# Minibinder variants against Xanthomonas enterobactin synthase component D

The target was enterobactin synthase component D from Xanthomonas.

Target sequence: MGLDVEHWINADQAGQICRLIASQAELELLVALPPERALTLLFSAKEALFKALYPSTRRFMEFSAARLVDANDKELSLQLSEHWSPDWMRGTVVPVRFLLQEAYVSAAALARRTPVAL

Starting binder sequence: MTKEEAKEIAKPFGWDVDENDVVVPYENGSFFVIGEKRNAGIFPDDFTPDDVKEMIKEAKKIDKPAAKPFIDMAEMMLKELQ

Predicted starting complex, target first:
């Protein structure tokens, strides 16, 4: 399991890093949030995923190694864009729970050895 | 694991842990870090709900504003694991 907590970034910070963290298609799934908050949430969710998979993969991945494919009010669905390990193959979808709080966003990814449901 | 081992794992995640950060390692290879702006927790694949309970207990002792959002997320995940 990986846990991540991030302080909300401002619009200037978001503009500086958005291309590193997210595609336009990913951000379009989060239009209910202000752009800087959507980017902070997606950053935290990807960090939580990377931390959850680190014990198994022993790899530190770039943000492009996962992409957002679905979102609701409690969860983001992140899909692996490349093979991370034999147990964590490209196309695997991992749910990431999140909480939106006043000063912080929190994310948690639960990664077990049982990969992707059918 | 030792505090020094946990700090070495944290560096590649872009976290250069300083004297103001709280690092809590465990023997099973889990650890967490509570900082000013960022928090992290890593649990091995064989972790248990009791590992999460122990982490929450230790995090509640930490006097930092960022500890609360970490605890709230950990408590929510614990409820789902049980």

All structures and binding outcomes described here were computed, and none was measured.

## Binder helix 3 and strand 3

The first candidate carried M76L in binder helix 3, where methionine had rested against target R97 and L99. The mutation was predicted to favor binding, and it became the running best. Leucine touched the same two residues, while contacts elsewhere were both gained and lost, leaving no clear explanation for the improvement.

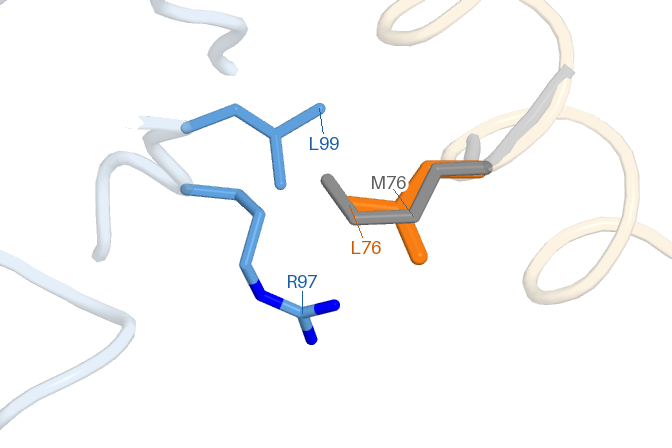
Binder M76L beside target R97 and L99, with the old side chain gray, the new one orange and target residues blue. Each close-up shows one of several predicted models, with close polar atoms joined by dashes; only those that persist from model to model count as bonds in the text.

G41S changed a strand 3 glycine whose backbone hydrogen-bonded to that of target L3. Predicted binding strength shrank. Serine kept the bond, but binder F43 lost contact with target L3, suggesting that even a small side chain here disturbed the neighboring packing.

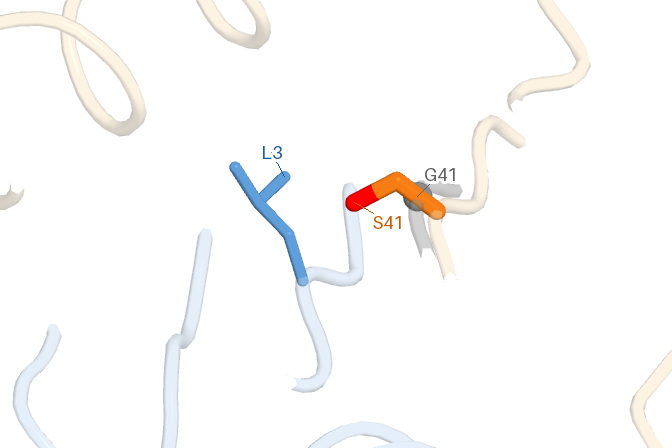
Binder G41S beside target L3.

F43R replaced a strand 3 phenylalanine that paired with the backbone of target M1 and lay against target M1 and L3. It made for a far worse binder in the model. No reliable placement on the target emerged, perhaps because charged arginine suited these nonpolar neighbors poorly.

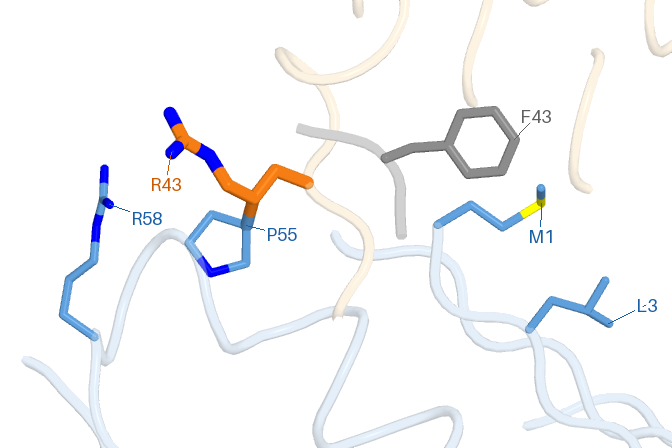
Binder F43R with target M1, L3, P55 and R58.

W15Y+P44V+M77F altered two loop positions and helix 3. Binder W15 had leaned on target K51, P44 had grazed target P55, and M77 had contacted target M1, R97, A108 and L110. Against the running best, modeled binding was judged worse. The tyrosine hydrogen-bonded to target D4 and K51, and the valine remained peripheral. The phenylalanine exchanged target R97 for A109, while binder F47 and L81 lost their packing on target L110. The ring may have crowded its neighbors, but no mutation was tested alone.

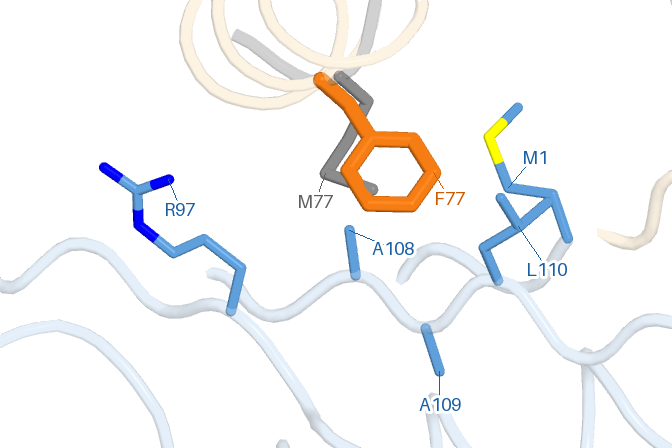
Binder M77F among target M1, R97, A108, A109 and L110.

G41M+K68R+D72V changed the glycine paired with target L3 and two helix 3 residues: K68 had brushed target Q101, and D72 had hydrogen-bonded to it. The modeled complex was strongly destabilized. Methionine kept the backbone bond and packed against target M1 and L3, but binder F43 again lost contact with the latter. Arginine found no steady partner, and valine gave up the hydrogen bond. Either strand crowding or that missing bond could have contributed.

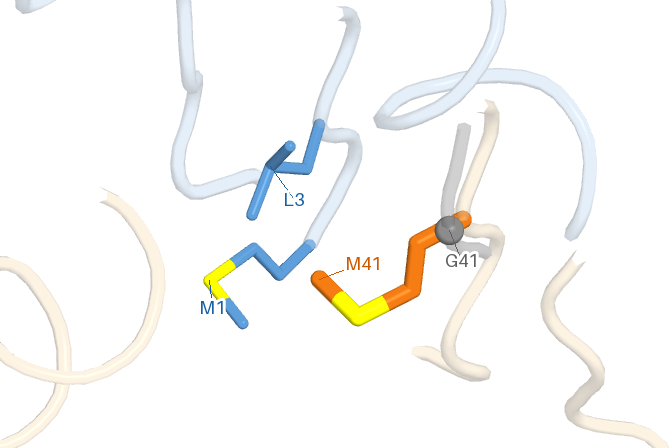
Binder G41M beside target M1 and L3.

## The surface around target L3, V5 and Y104

F70E replaced a helix 3 ring that covered target L3 and V5. It was predicted to be highly unfavorable for binding. Of those two residues glutamate reached only L3, the binder shifted, and its P65 and A66 came away from target Y104. A likely cause was the cost of stripping water from a carboxylate against a nonpolar surface.

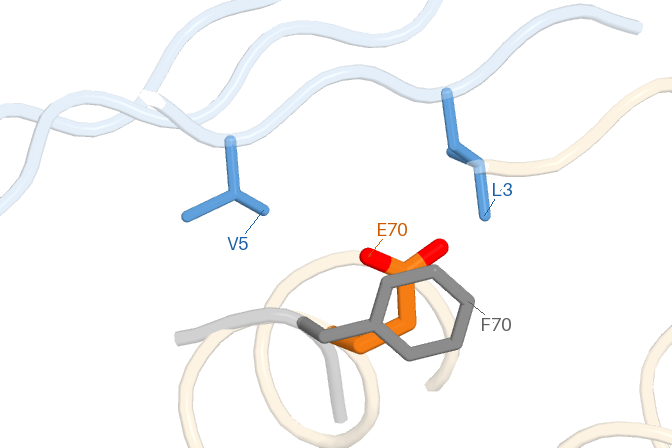
Binder F70E with target L3 and V5.

A66F changed a helix 3 alanine that sat against target Y104. Computed binding strength fell. The larger side chain only skimmed that tyrosine, and binder F70 and M77 lost contact with target V5 and L110, respectively. The ring probably did not fit the space alanine had occupied and unsettled the helix packing.

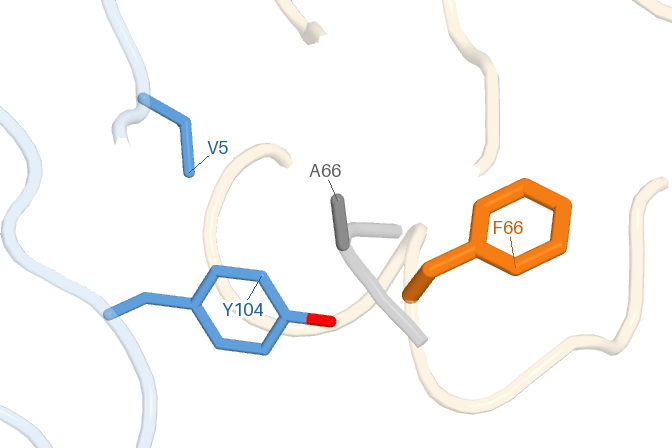
Binder A66F near target V5 and Y104.

N39A changed a strand 3 asparagine that lay against target V5 and paired with its backbone. The mutation made for a better predicted binder and joined M76L in the running best. Alanine kept both interactions. In the adjoining loop, the backbone of binder E36 bonded to target Y104, and binder K37 gained packing and a backbone bond with target H7. A smaller side chain may have let this stretch settle closer.

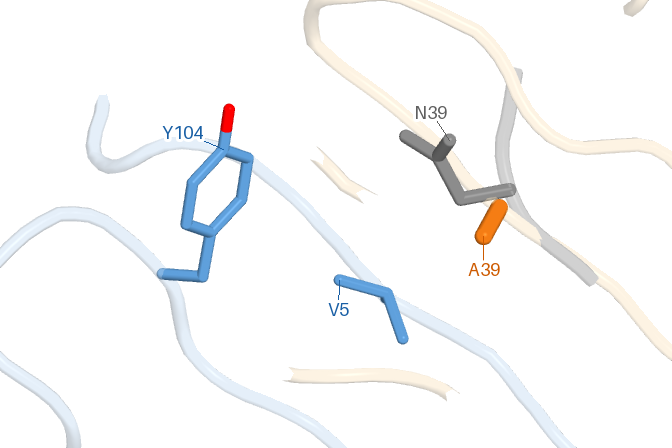
Binder N39A near target V5 and Y104.

P12G+F43L+D72E spanned helix 1, strand 3 and helix 3. Binder P12 had rested on target F60, F43 on target M1 and L3, and D72 had hydrogen-bonded to target Q101. Compared with the running best, predicted binding was judged better, and all three mutations were carried forward. Glycine scarcely reached target F60, leucine kept the backbone bond and packing with target M1 but no longer covered L3, and glutamate preserved the bond to target Q101. These contacts did not explain the gain, and no single mutation could be credited.

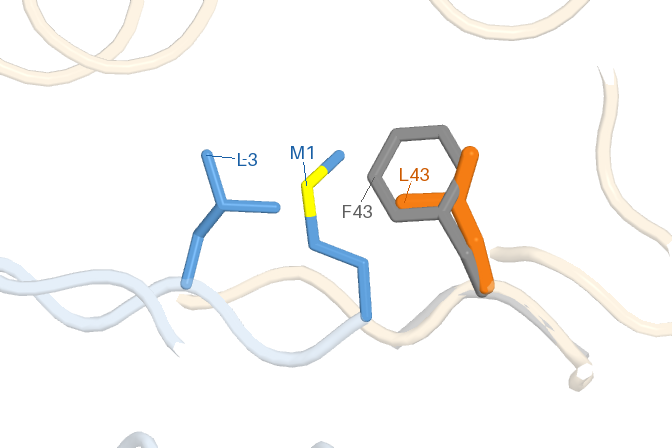
Binder F43L beside target M1 and L3.

A39I replaced the strand 3 alanine paired with and resting on target V5. When it was modeled, the complex was destabilized. Isoleucine retained both interactions, but the contacts of binder E36 and K37 that had accompanied N39A disappeared. The branched side chain seemingly held the adjoining loop away from the target.

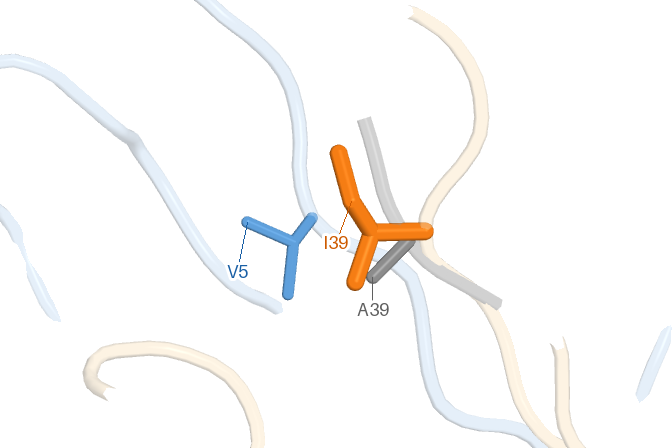
Binder A39I beside target V5.

## The ends of binder helix 3

L76K changed the leucine lying against target R97 and L99. It was predicted to be neutral for binding, so the running best kept leucine. Lysine still packed on target L99, although its charge sat near the positive target R97. Its long hydrocarbon stem may have stood in for leucine while its tip stayed in water.

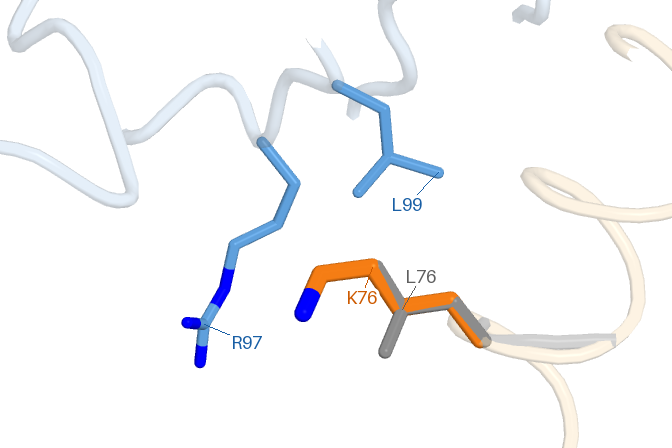
Binder L76K with target R97 and L99.

P65T altered the loop just before helix 3, where proline made only glancing contact with target Y104. Predicted binding strength persisted at about the same level, and the mutation was not kept. Threonine hydrogen-bonded to that tyrosine, but such a bond may merely have replaced one with water.

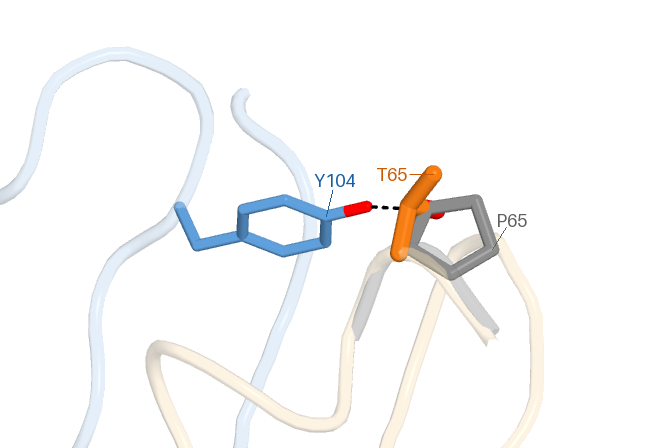
Binder P65T beside target Y104.

## Binder strand 3 and its flanking contacts

A39Y put an aromatic side chain where alanine had packed and paired with target V5. It made for a worse binder in the prediction. Tyrosine touched target L3, D4 and V5 and hydrogen-bonded to target S106 and the D4 backbone. However, backbone pairing with target V5 and H7 was lost. As with isoleucine, bulk appeared to unseat this stretch, outweighing the added contacts.

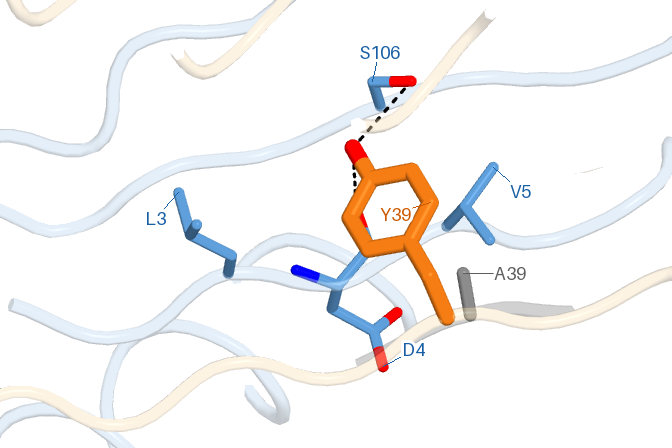
Binder A39Y among target L3, D4, V5 and S106.

E36M+E72F+M73T changed the loop before strand 3 and two helix 3 positions. The backbone of binder E36 had bonded to target Y104, E72 had bonded to target Q101, and M73 had nestled among target F98, L99, S106, A107 and A108. Against the running best, computed binding was judged far worse. The candidate could not be placed with confidence, so its contacts were unknown. Shortening the well-packed methionine was a plausible cause, though it was not isolated.

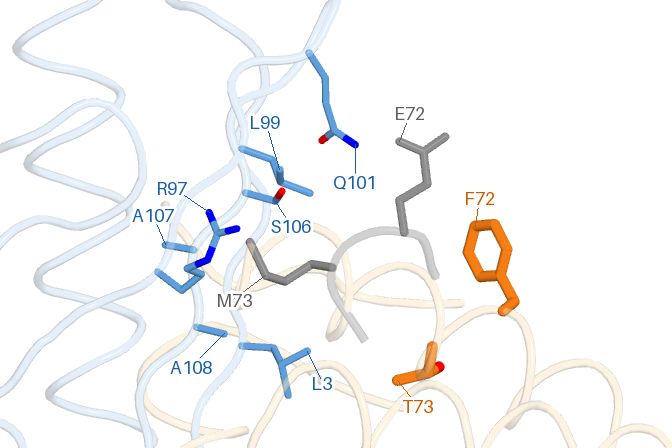
Binder M73T+E72F, overlaid on the earlier design's pose, near target L99, Q101, S106 and A108.

In R38D+A39F+L81S, the original strand 3 residues R38 and A39 had contacted target E6 and V5, respectively, while L81 in helix 3 had grazed target L110 and R112. The modeled complex was greatly destabilized. Phenylalanine spread over target L3, D4, V5 and S106, but backbone pairing with target V5 and H7 vanished. Aspartate lost the contact with target E6, and serine had no lasting partner. Bulk at binder position 39 and an acid near target E6 may both have hurt.

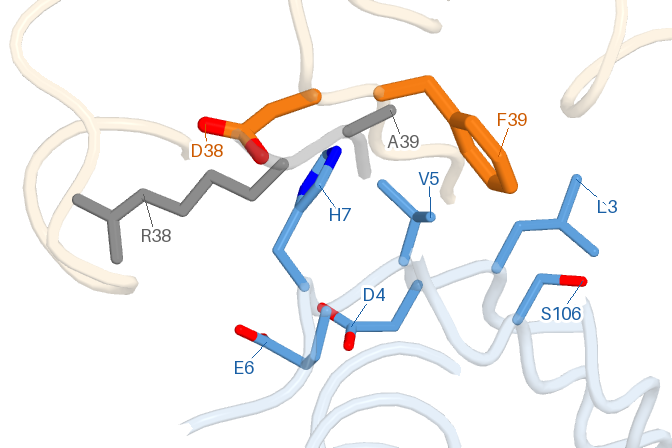
Binder A39F+R38D with target L3, D4, V5, E6, H7 and S106.

G12I+F13Y+R38V altered helix 1 and strand 3. Binder G12 had lightly touched target F60, F13 had sat among target F50, K51, Y54 and F60, and R38 had lain along target E6. Predicted binding strength dropped sharply. Isoleucine still only brushed target F60, tyrosine lost target K51 and F60, and valine hardly reached target V5 and E6. The added hydroxyl may have fitted the largely aromatic pocket poorly, but its effect could not be separated from the others.

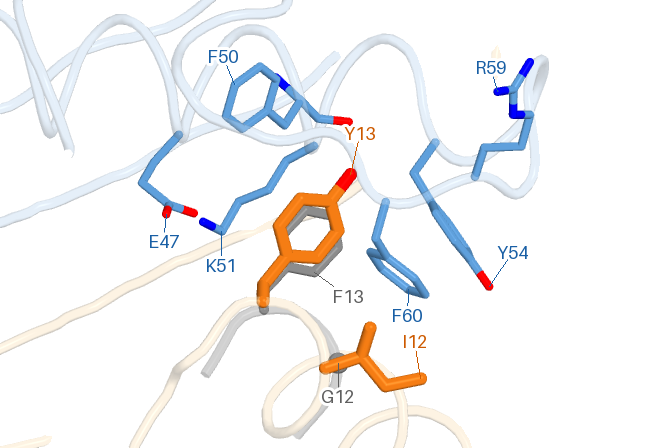
Binder F13Y+G12I near target F50, K51, Y54 and F60.

K37N changed a loop lysine that packed against target H7 and paired with its backbone. It made for an essentially unchanged binder in the model and was not adopted. Asparagine preserved both interactions, suggesting that the backbone mattered more here than the charge.

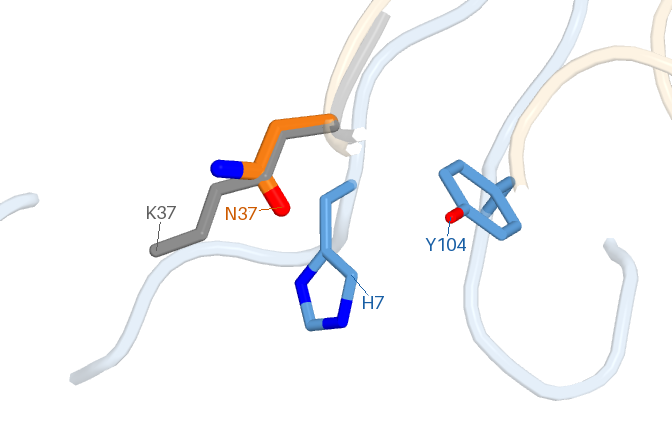
Binder K37N near target H7 and Y104.

## The interface as a whole

The overall best design carried P12G+N39A+F43L+D72E+M76L. It was predicted to bind far better than the starting design, with a confidently modeled interface.

Final binder sequence: MTKEEAKEIAKGFGWDVDENDVVVPYENGSFFVIGEKRAAGILPDDFTPDDVKEMIKEAKKIDKPAAKPFIEMAELMLKELQ

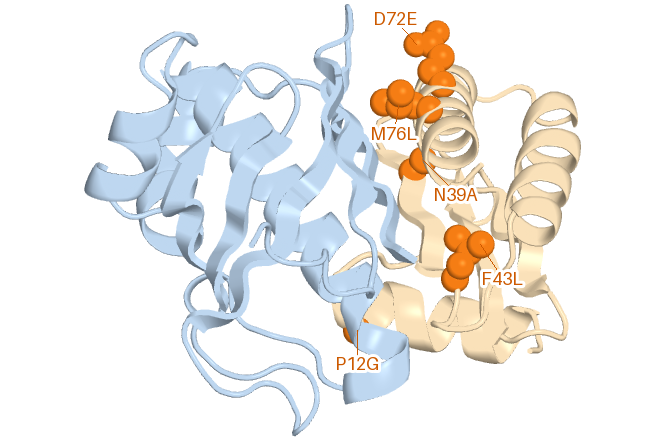
The whole final complex, with the target pale blue, the binder pale orange and side chains that differ from the start as orange spheres.

The predictions favored a binder whose residues 37 to 43 paired backbone to backbone with target H7, V5, L3 and M1. Small residues suited the middle of this stretch: alanine at 39 outperformed asparagine, isoleucine and tyrosine, and glycine at 41 outperformed serine. Binder position 43 accommodated nonpolar phenylalanine or leucine, but not arginine.

In binder helix 3, the predictions favored small A66 against target Y104 and hydrophobic F70 over target L3 and V5. The best design also kept binder M73 and M77 on the target's sheet, an acidic residue at 72 bonded to target Q101, R38 along target E6 and helix 1's F13 in the aromatic pocket, although these were varied only in combinations. Binder position 76 favored leucine over methionine and tolerated lysine, while positions 37 and 65 each accepted a polar replacement.

The changes to avoid, according to the predictions, were charges against target M1, L3 and V5, and bulk at binder positions 39, 41 and 66. Extra side-chain contacts did not make up for lost backbone pairing.